# Side-chain replacements in a minibinder against an ELM1/GtrOC1 family putative glycosyltransferase

Target sequence: MRKCRVCGTGGGGDVDHGWVITDGAAGNERQALALAEALRIEARVLRLAPRAPWAWLAPRLALGGRLALAPAERAAFAPPWPQLAIGCGRAAALCTRLLRTLSGGRTFCVQILDPRIDTRHWDVVIAPQHDGLAGANVLTP

Starting binder sequence: DDDEFREFAREALEEDSDSDAVRKELEYALEEVDKVFEEVEEEEDEEKKEEKKKILREFKKALEYILERLED

Predicted structure:
């Protein structure tokens, strides 16, 4: 019964809804959905994979924006942007990085697993402690 | 497509807000492209290998073009 205190009671700016972005791999999706459930977020699942060559470089190169996605995926990866997005895995890291930029910082972007680039591209990064990843926005469960 | 890589390069040069950061990202991307090139050389399917190499060569050209145009 307990609700997230950030969600507020009615009105605009609802944080009860969000996106879960993955490449469709079961492990990635399970981790991202588990976090959404723990936060009591109703998740829209987007399975996105950047196209070559962005896929081979993800998440290092964001130049080109939505061009990194195939046309069919661009239709799903479009406004209105959510207040919260949770990604897990390398392909999702590019998408959540892009989402934060495209939304002008309005989407709170959480990335699960070490993206292997500067974590300041996201609002929060969640990575295992044994990875040794450090930063003000890094959570190690 | 080749047309999309040219469009990508043109747009990148027009949206110059922090050229030092973009330069560093491009340099990292070029290093990673070279690593991917090495991995592609291990591909046993000759047709797949050549197809991937063509994509890598065109993408690398676009990255180098952007990087060169960012210099004073």
């Amino acid at each position: 019964m307990r609700k997230c205190r950030v969600c507020g009671t009615g009105g605009g700016g609802d944080v009860d809804h969000g996106w879960v972005i993955t490449d469709g791999a079961a492990g990635n999706e399970r981790q991202a959905l588990a976090l959404a459930e723990a936060l009591r977020i109703e998740a829209r699942v987007l399975r996105l994979a950047p196209r070559a060559p962005w896929a081979w470089l993800a998440p290092r190169l964001a130049l080109g924006g939505r061009l990194a996605l195939a046309p069919a995926e661009r239709a799903a990866f479009a406004p209105p942007w959510p207040q919260l997005a949770i990604g897990c895995g390398r392909a999702a890291a590019l998408c959540t990085r892009l989402l934060r930029t495209l939304s002008g910082g309005r989407t709170f972007c959480v990335q699960i697993l070490d993206p292997r680039i500067d974590t300041r591209h996201w609002d929060v990064v969640i990575a295992p402690q044994h990875d040794g990843l450090a930063g003000a926005n890094v959570l190690t469960p | 497509d080749d047309d999309e890589f040219r469009e990508f390069a043109r747009e990148a040069l027009e949206e110059d807000s922090d050229s030092d950061a973009v330069r560093k990202e491009l340099e990292y991307a070029l290093e990673e492209v070279d690593k991917v090139f090495e991995e592609v050389e291990e591909e046993e399917d000759e047709e797949k290998k050549e197809e991937k190499k063509k994509i890598l060569r065109e993408f690398k050209k676009a990255l180098e073009y952007i990087l060169e145009r960012l210099e004073d």

The target is an ELM1/GtrOC1 family putative glycosyltransferase from Xanthomonadales, possibly a single domain of it. The site is a hydrophobic stretch of helix and loop containing P53, W54, W56, L57, L61 and L63, accompanied by the basic residues R51, R60 and R97. The 72-residue binder meets it with three helices.

All structures here are computer models, and effects on binding are predicted from them rather than measured. Each trial modifies the best design so far, called the template, and is compared with it.

## Helices 2 and 3 along the site

Trial 1 combines E25H and F59L, and predicted affinity falls. In the template, binder E25 forms a salt bridge with target R97, while binder F59 rests against target P53, L57 and L61. The variant cannot be placed reliably on the target. A mostly neutral histidine would give up the charge pair and leucine would cover less hydrophobic surface, so either replacement could be responsible.

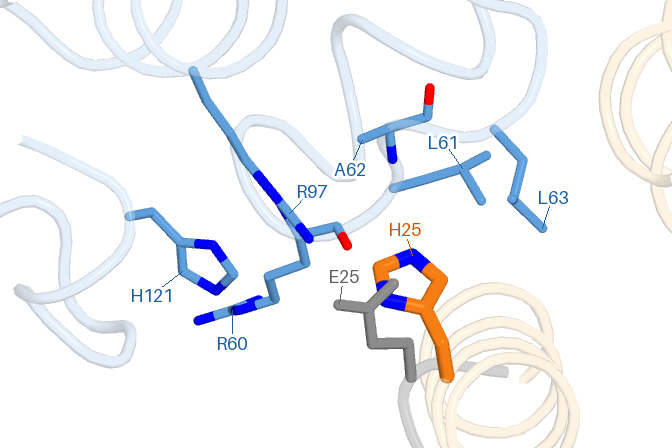
E25H is shown near target R60, L61, A62, L63 and R97, with the old side chain gray, the new one orange and target residues blue. Here and below, any dashes link polar atoms that lie close in one sampled model; some don't hold up in repeat predictions, and the text doesn't count them.

Trial 2 introduces A21D and V33M, and the design ranks higher. Binder position 21 makes no consistent target contact in either form. Methionine at 33 touches target L57, as valine does, and its longer, flexible chain may fit there better, although the pairing leaves the credit uncertain. Elsewhere, binder L63 gains contact with target L61, and binder F5 loses target W54. Both replacements enter the template.

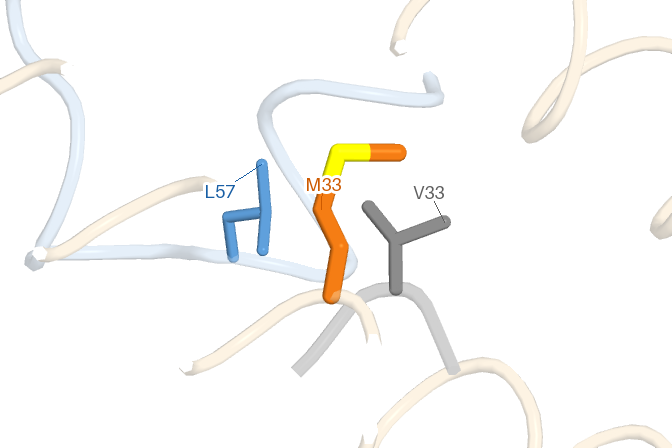
V33M is shown beside target L57.

In trial 3, L30I with K52R is predicted to weaken binding. Binder position 30 has no stable target contact before or after, and both residues at 52 lie against target W56. Binder Y28 gains a hydrogen bond to target R60, but binder E32 and L63 lose target L57 and L61, respectively. These conservative replacements may therefore shift how the helices sit.

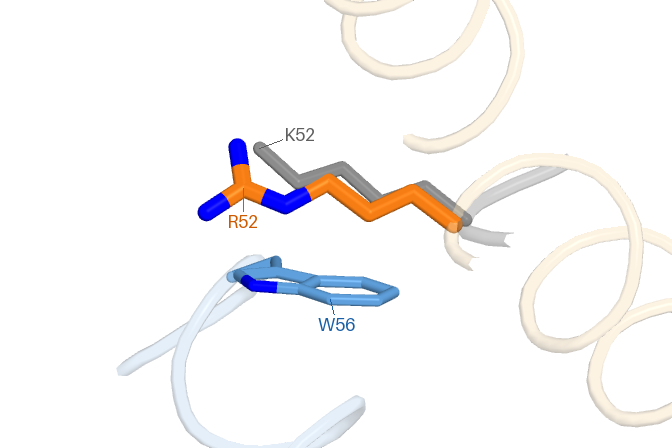
K52R is shown beside target W56.

Trial 4 pairs A9L with E25Q, and predicted affinity decreases sharply. In the current template, binder E25 touches target L61, hydrogen-bonds to the backbone of target A62 and L63, and pairs with target R97. Binder A9 has no persistent target contact. No dependable binding mode emerges for the variant, perhaps because glutamine lacks the charge or because leucine crowds the binder's own fold.

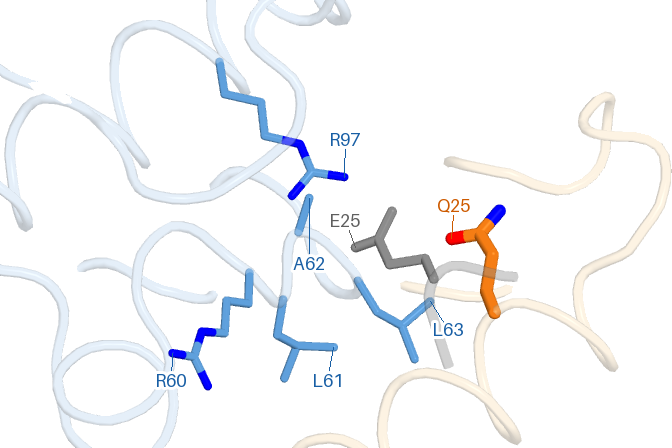
E25Q is shown with target R60, L61, A62, L63 and R97.

With E32D alone, in trial 5, predicted affinity rises. Binder E32 lies against target L57 and R60 and forms a salt bridge with the latter. Aspartate, one methylene shorter, retains both interactions with R60 but no longer reaches L57. It may hold the charge pair with less flexibility, or keep its carboxylate away from a nonpolar surface. D32 is carried forward.

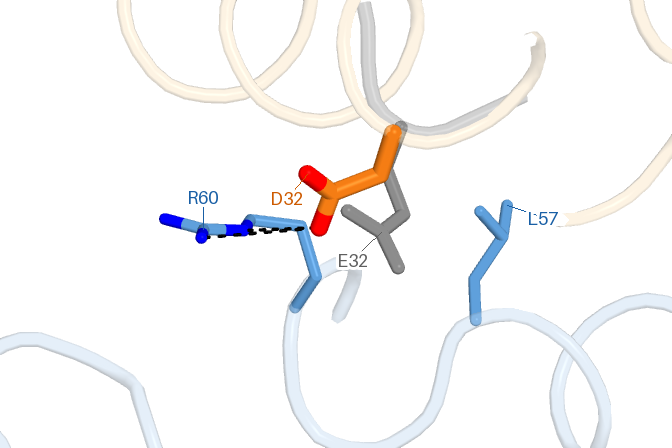
E32D is shown with target L57 and R60.

## The target loop and nearby arginines

Trial 6 makes F8Y and I55E and ranks far lower. In the template, binder F8 contacts target W54, L63, G64 and L67, and binder I55 contacts target P53 and W56. The variant's placement is uncertain. Both replacements bring polar groups to largely nonpolar surfaces, where shedding water from a hydroxyl, and especially a carboxylate, is probably costly.

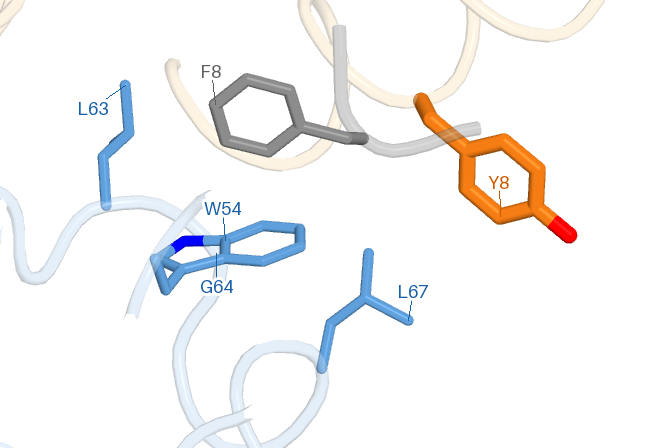
F8Y is shown with target W54, L63, G64 and L67, with the variant overlaid on the template's pose.

Trial 7, L26N with A29N, is predicted to weaken binding greatly. Binder L26 and A29 sit against target L63 and L61, respectively, and the variant yields no trustworthy complex. Leucine side chains offer an asparagine amide no hydrogen-bond partner, which could account for the loss at either position.

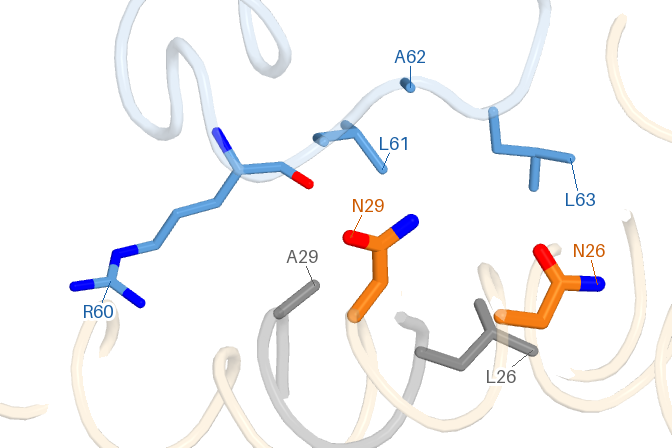
L26N and A29N are shown with target R60, L61, A62 and L63.

Trial 8 brings in A12S and K24E, and predicted affinity increases. Serine preserves the alanine's contact with target L63. Binder K24 has no regular partner on the target, whereas E24 forms a salt bridge with target R120. Reversing the charge beside a basic surface is the likelier source of the gain, though it is not tested alone. The template takes both replacements.

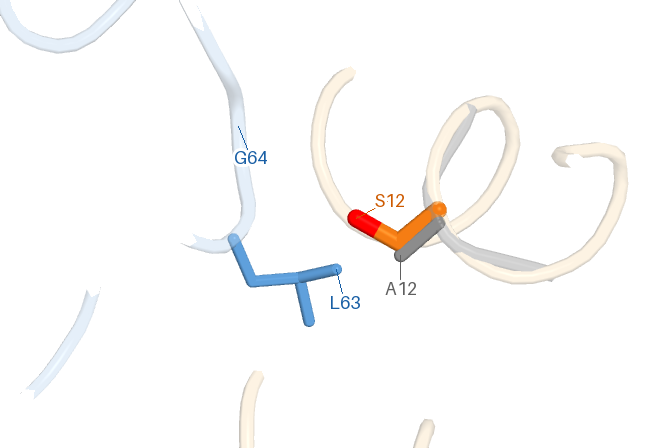
A12S is shown with target L63 and G64.

In trial 9, E25Q and Y28D together rank much lower. Binder Q25 keeps the hydrogen bonds to the backbone of target A62 and L63, but loses the salt bridge to target R97 and the contact with target L61. Binder D28 still touches target R60, as the tyrosine does, while binder M33 loses target L57. Along with trials 1 and 4, this suggests that position 25 needs its charge, although each trial includes a second replacement.

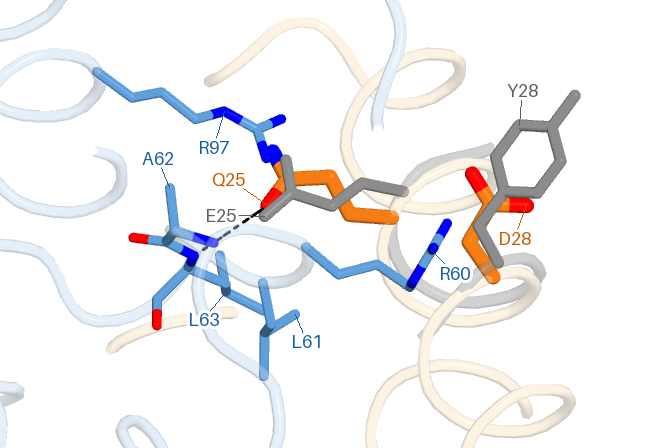
E25Q and Y28D are shown with target R60, L61, A62, L63 and R97.

Trial 10 tests D32M alone, and predicted affinity falls steeply. The template's aspartate both touches target R60 and pairs with its charge, but with methionine the binder has no well-defined position. Since both acidic residues form this salt bridge, the charge appears to matter more than added nonpolar surface.

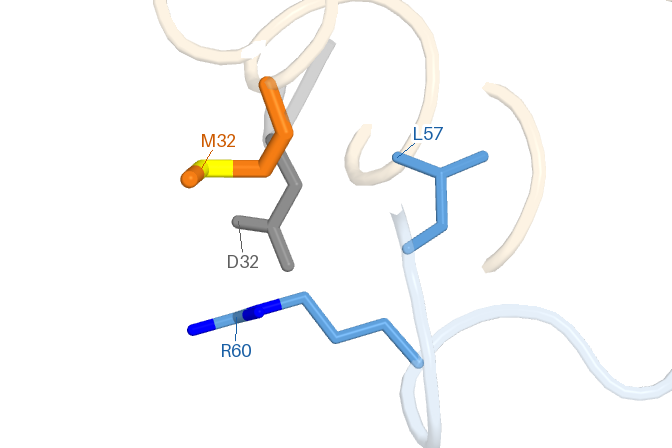
D32M is shown with target L57 and R60.

## The surface around target L57 and L61

Trial 11 combines D32E with M33F, giving a large decrease in predicted affinity. Binder position 32 keeps its salt bridge to target R60, position 33 stays on target L57, and binder V36 gains a contact with that leucine. These contacts do not explain the loss. Undoing trial 5 probably contributes, and a rigid ring may fit less easily than methionine.

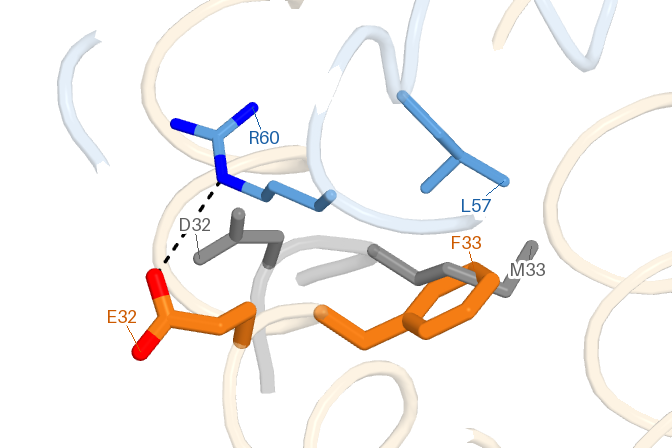
D32E and M33F are shown with target L57 and R60.

With S12Y and F59Y, trial 12 ranks far below the template. Binder S12 touches target L63, and binder F59 lies among target P53, W54, L57 and L61. The variant has no reliable bound model. Tyrosine may be too large at 12, or its hydroxyl may be buried without a partner at 59.

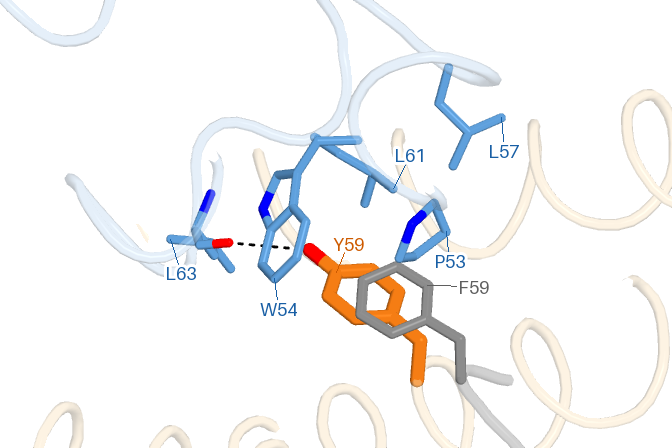
F59Y is shown with target P53, W54, L57, L61 and L63.

Trial 13 introduces V36M and F59M, and predicted affinity drops markedly. The variant cannot be positioned with confidence. A longer chain could disturb the fit of binder position 36 against target W56, and methionine at 59 lacks the broad face of a ring. All three replacements of F59 accompany losses, pointing to a preference for phenylalanine, though none is isolated.

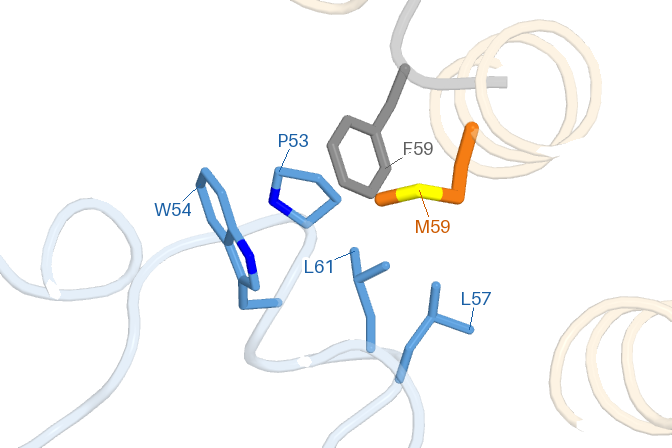
F59M is shown with target P53, W54, L57 and L61.

In trial 14, A29S leaves predicted affinity essentially unchanged. Serine touches target L61 just as alanine does, so a small hydroxyl seems to be tolerated without benefit. The template keeps A29.

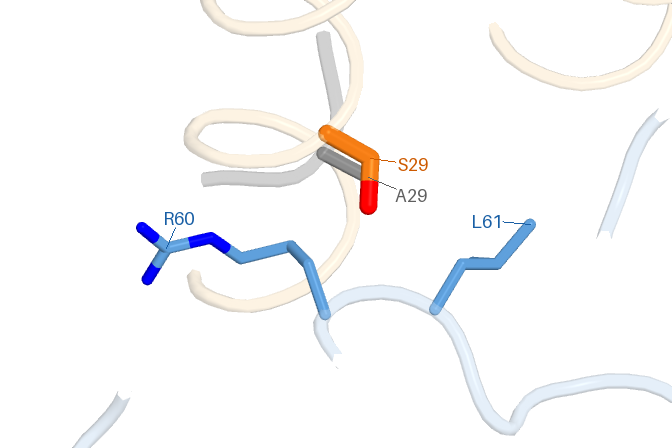
A29S is shown with target R60 and L61.

Trial 15, A29V, is predicted to weaken binding substantially. Valine contacts target R60 as well as L61, but binder L63 loses its own contact with target L61. The branched side chain plausibly acts as a wedge in a space that accepts alanine or serine. A size limit would also fit the result with asparagine in trial 7.

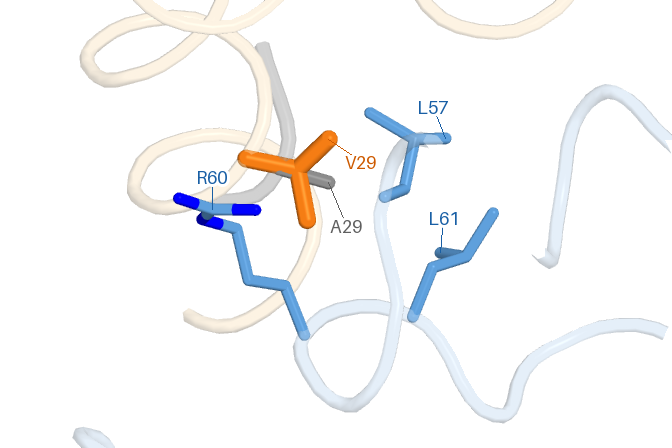
A29V is shown with target L57, R60 and L61.

## Helix 1 against the target loop

Trial 16 pairs F8W with S12V, and predicted affinity rises. Tryptophan keeps the phenylalanine's contacts with target W54, L63, G64 and L67, reaches target L61, and hydrogen-bonds to the backbone of target L63. Valine, like serine, touches target L63. Binder F5 regains target W54, binder E11 meets target L67, and binder E15 hydrogen-bonds to the backbone of target G64. The larger indole ring and its NH donor offer a plausible explanation, though valine may also help. Both replacements are retained.

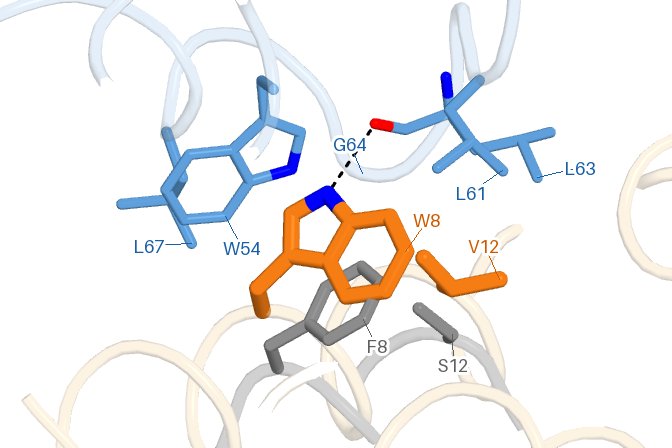
F8W and S12V are shown with target W54, L61, L63, G64 and L67.

Trial 17 makes W8I and V12S, and the design ranks far lower. No convincing bound arrangement is found. Isoleucine cannot supply the tryptophan's side-chain hydrogen bond and is unlikely to span target W54 and the loop. Because earlier templates accommodate serine at 12, removal of the aromatic ring is the more probable cause.

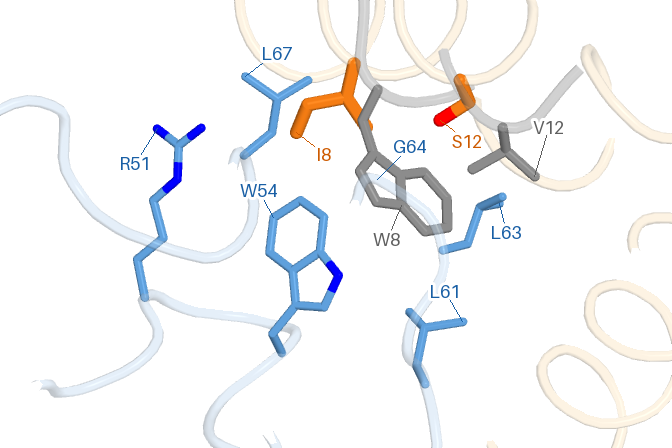
W8I and V12S are shown with target R51, W54, L61, L63, G64 and L67.

## The interface as a whole

The best design is the template from trial 16, which ranks far above the start and has a confidently modelled interface. It carries F8W, A12V, A21D, K24E, E32D and V33M.

Final binder sequence: DDDEFREWAREVLEEDSDSDDVREELEYALEDMDKVFEEVEEEEDEEKKEEKKKILREFKKALEYILERLED

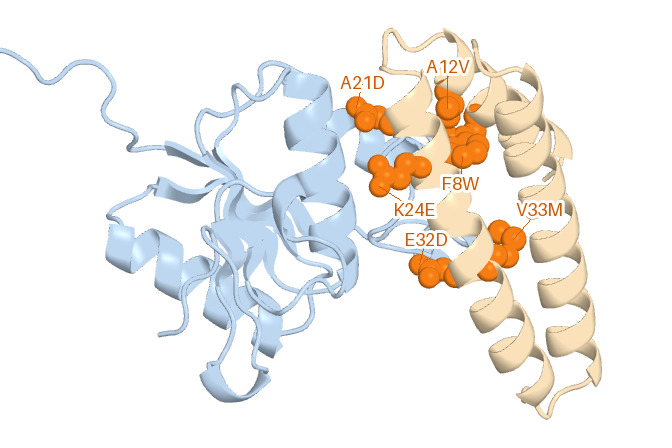
The final complex is shown with the target pale blue, the binder pale orange and side chains that differ from the start as orange spheres.

The predictions favor a closely fitted hydrophobic center, with binder W8 against target W54 and the loop, and binder F59 among target P53, W54, L57 and L61. Around these, binder V12 and M33 cover target L63 and L57, while binder V36, I55 and L56 meet target W56. Binder position 29, next to target L61, is best kept as small as alanine or serine.

They also favor acidic side chains facing the arginines: binder E4, E24, E25 and D32 pair with target R51, R120, R97 and R60, respectively. Single replacements argue most directly against removing the charge at binder position 32 or adding bulk at 29. Paired replacements suggest also avoiding a neutral residue at 25, polar residues at 26 and 55, large rings at 12 and 33, tyrosine or isoleucine at 8, and the loss of phenylalanine at 59.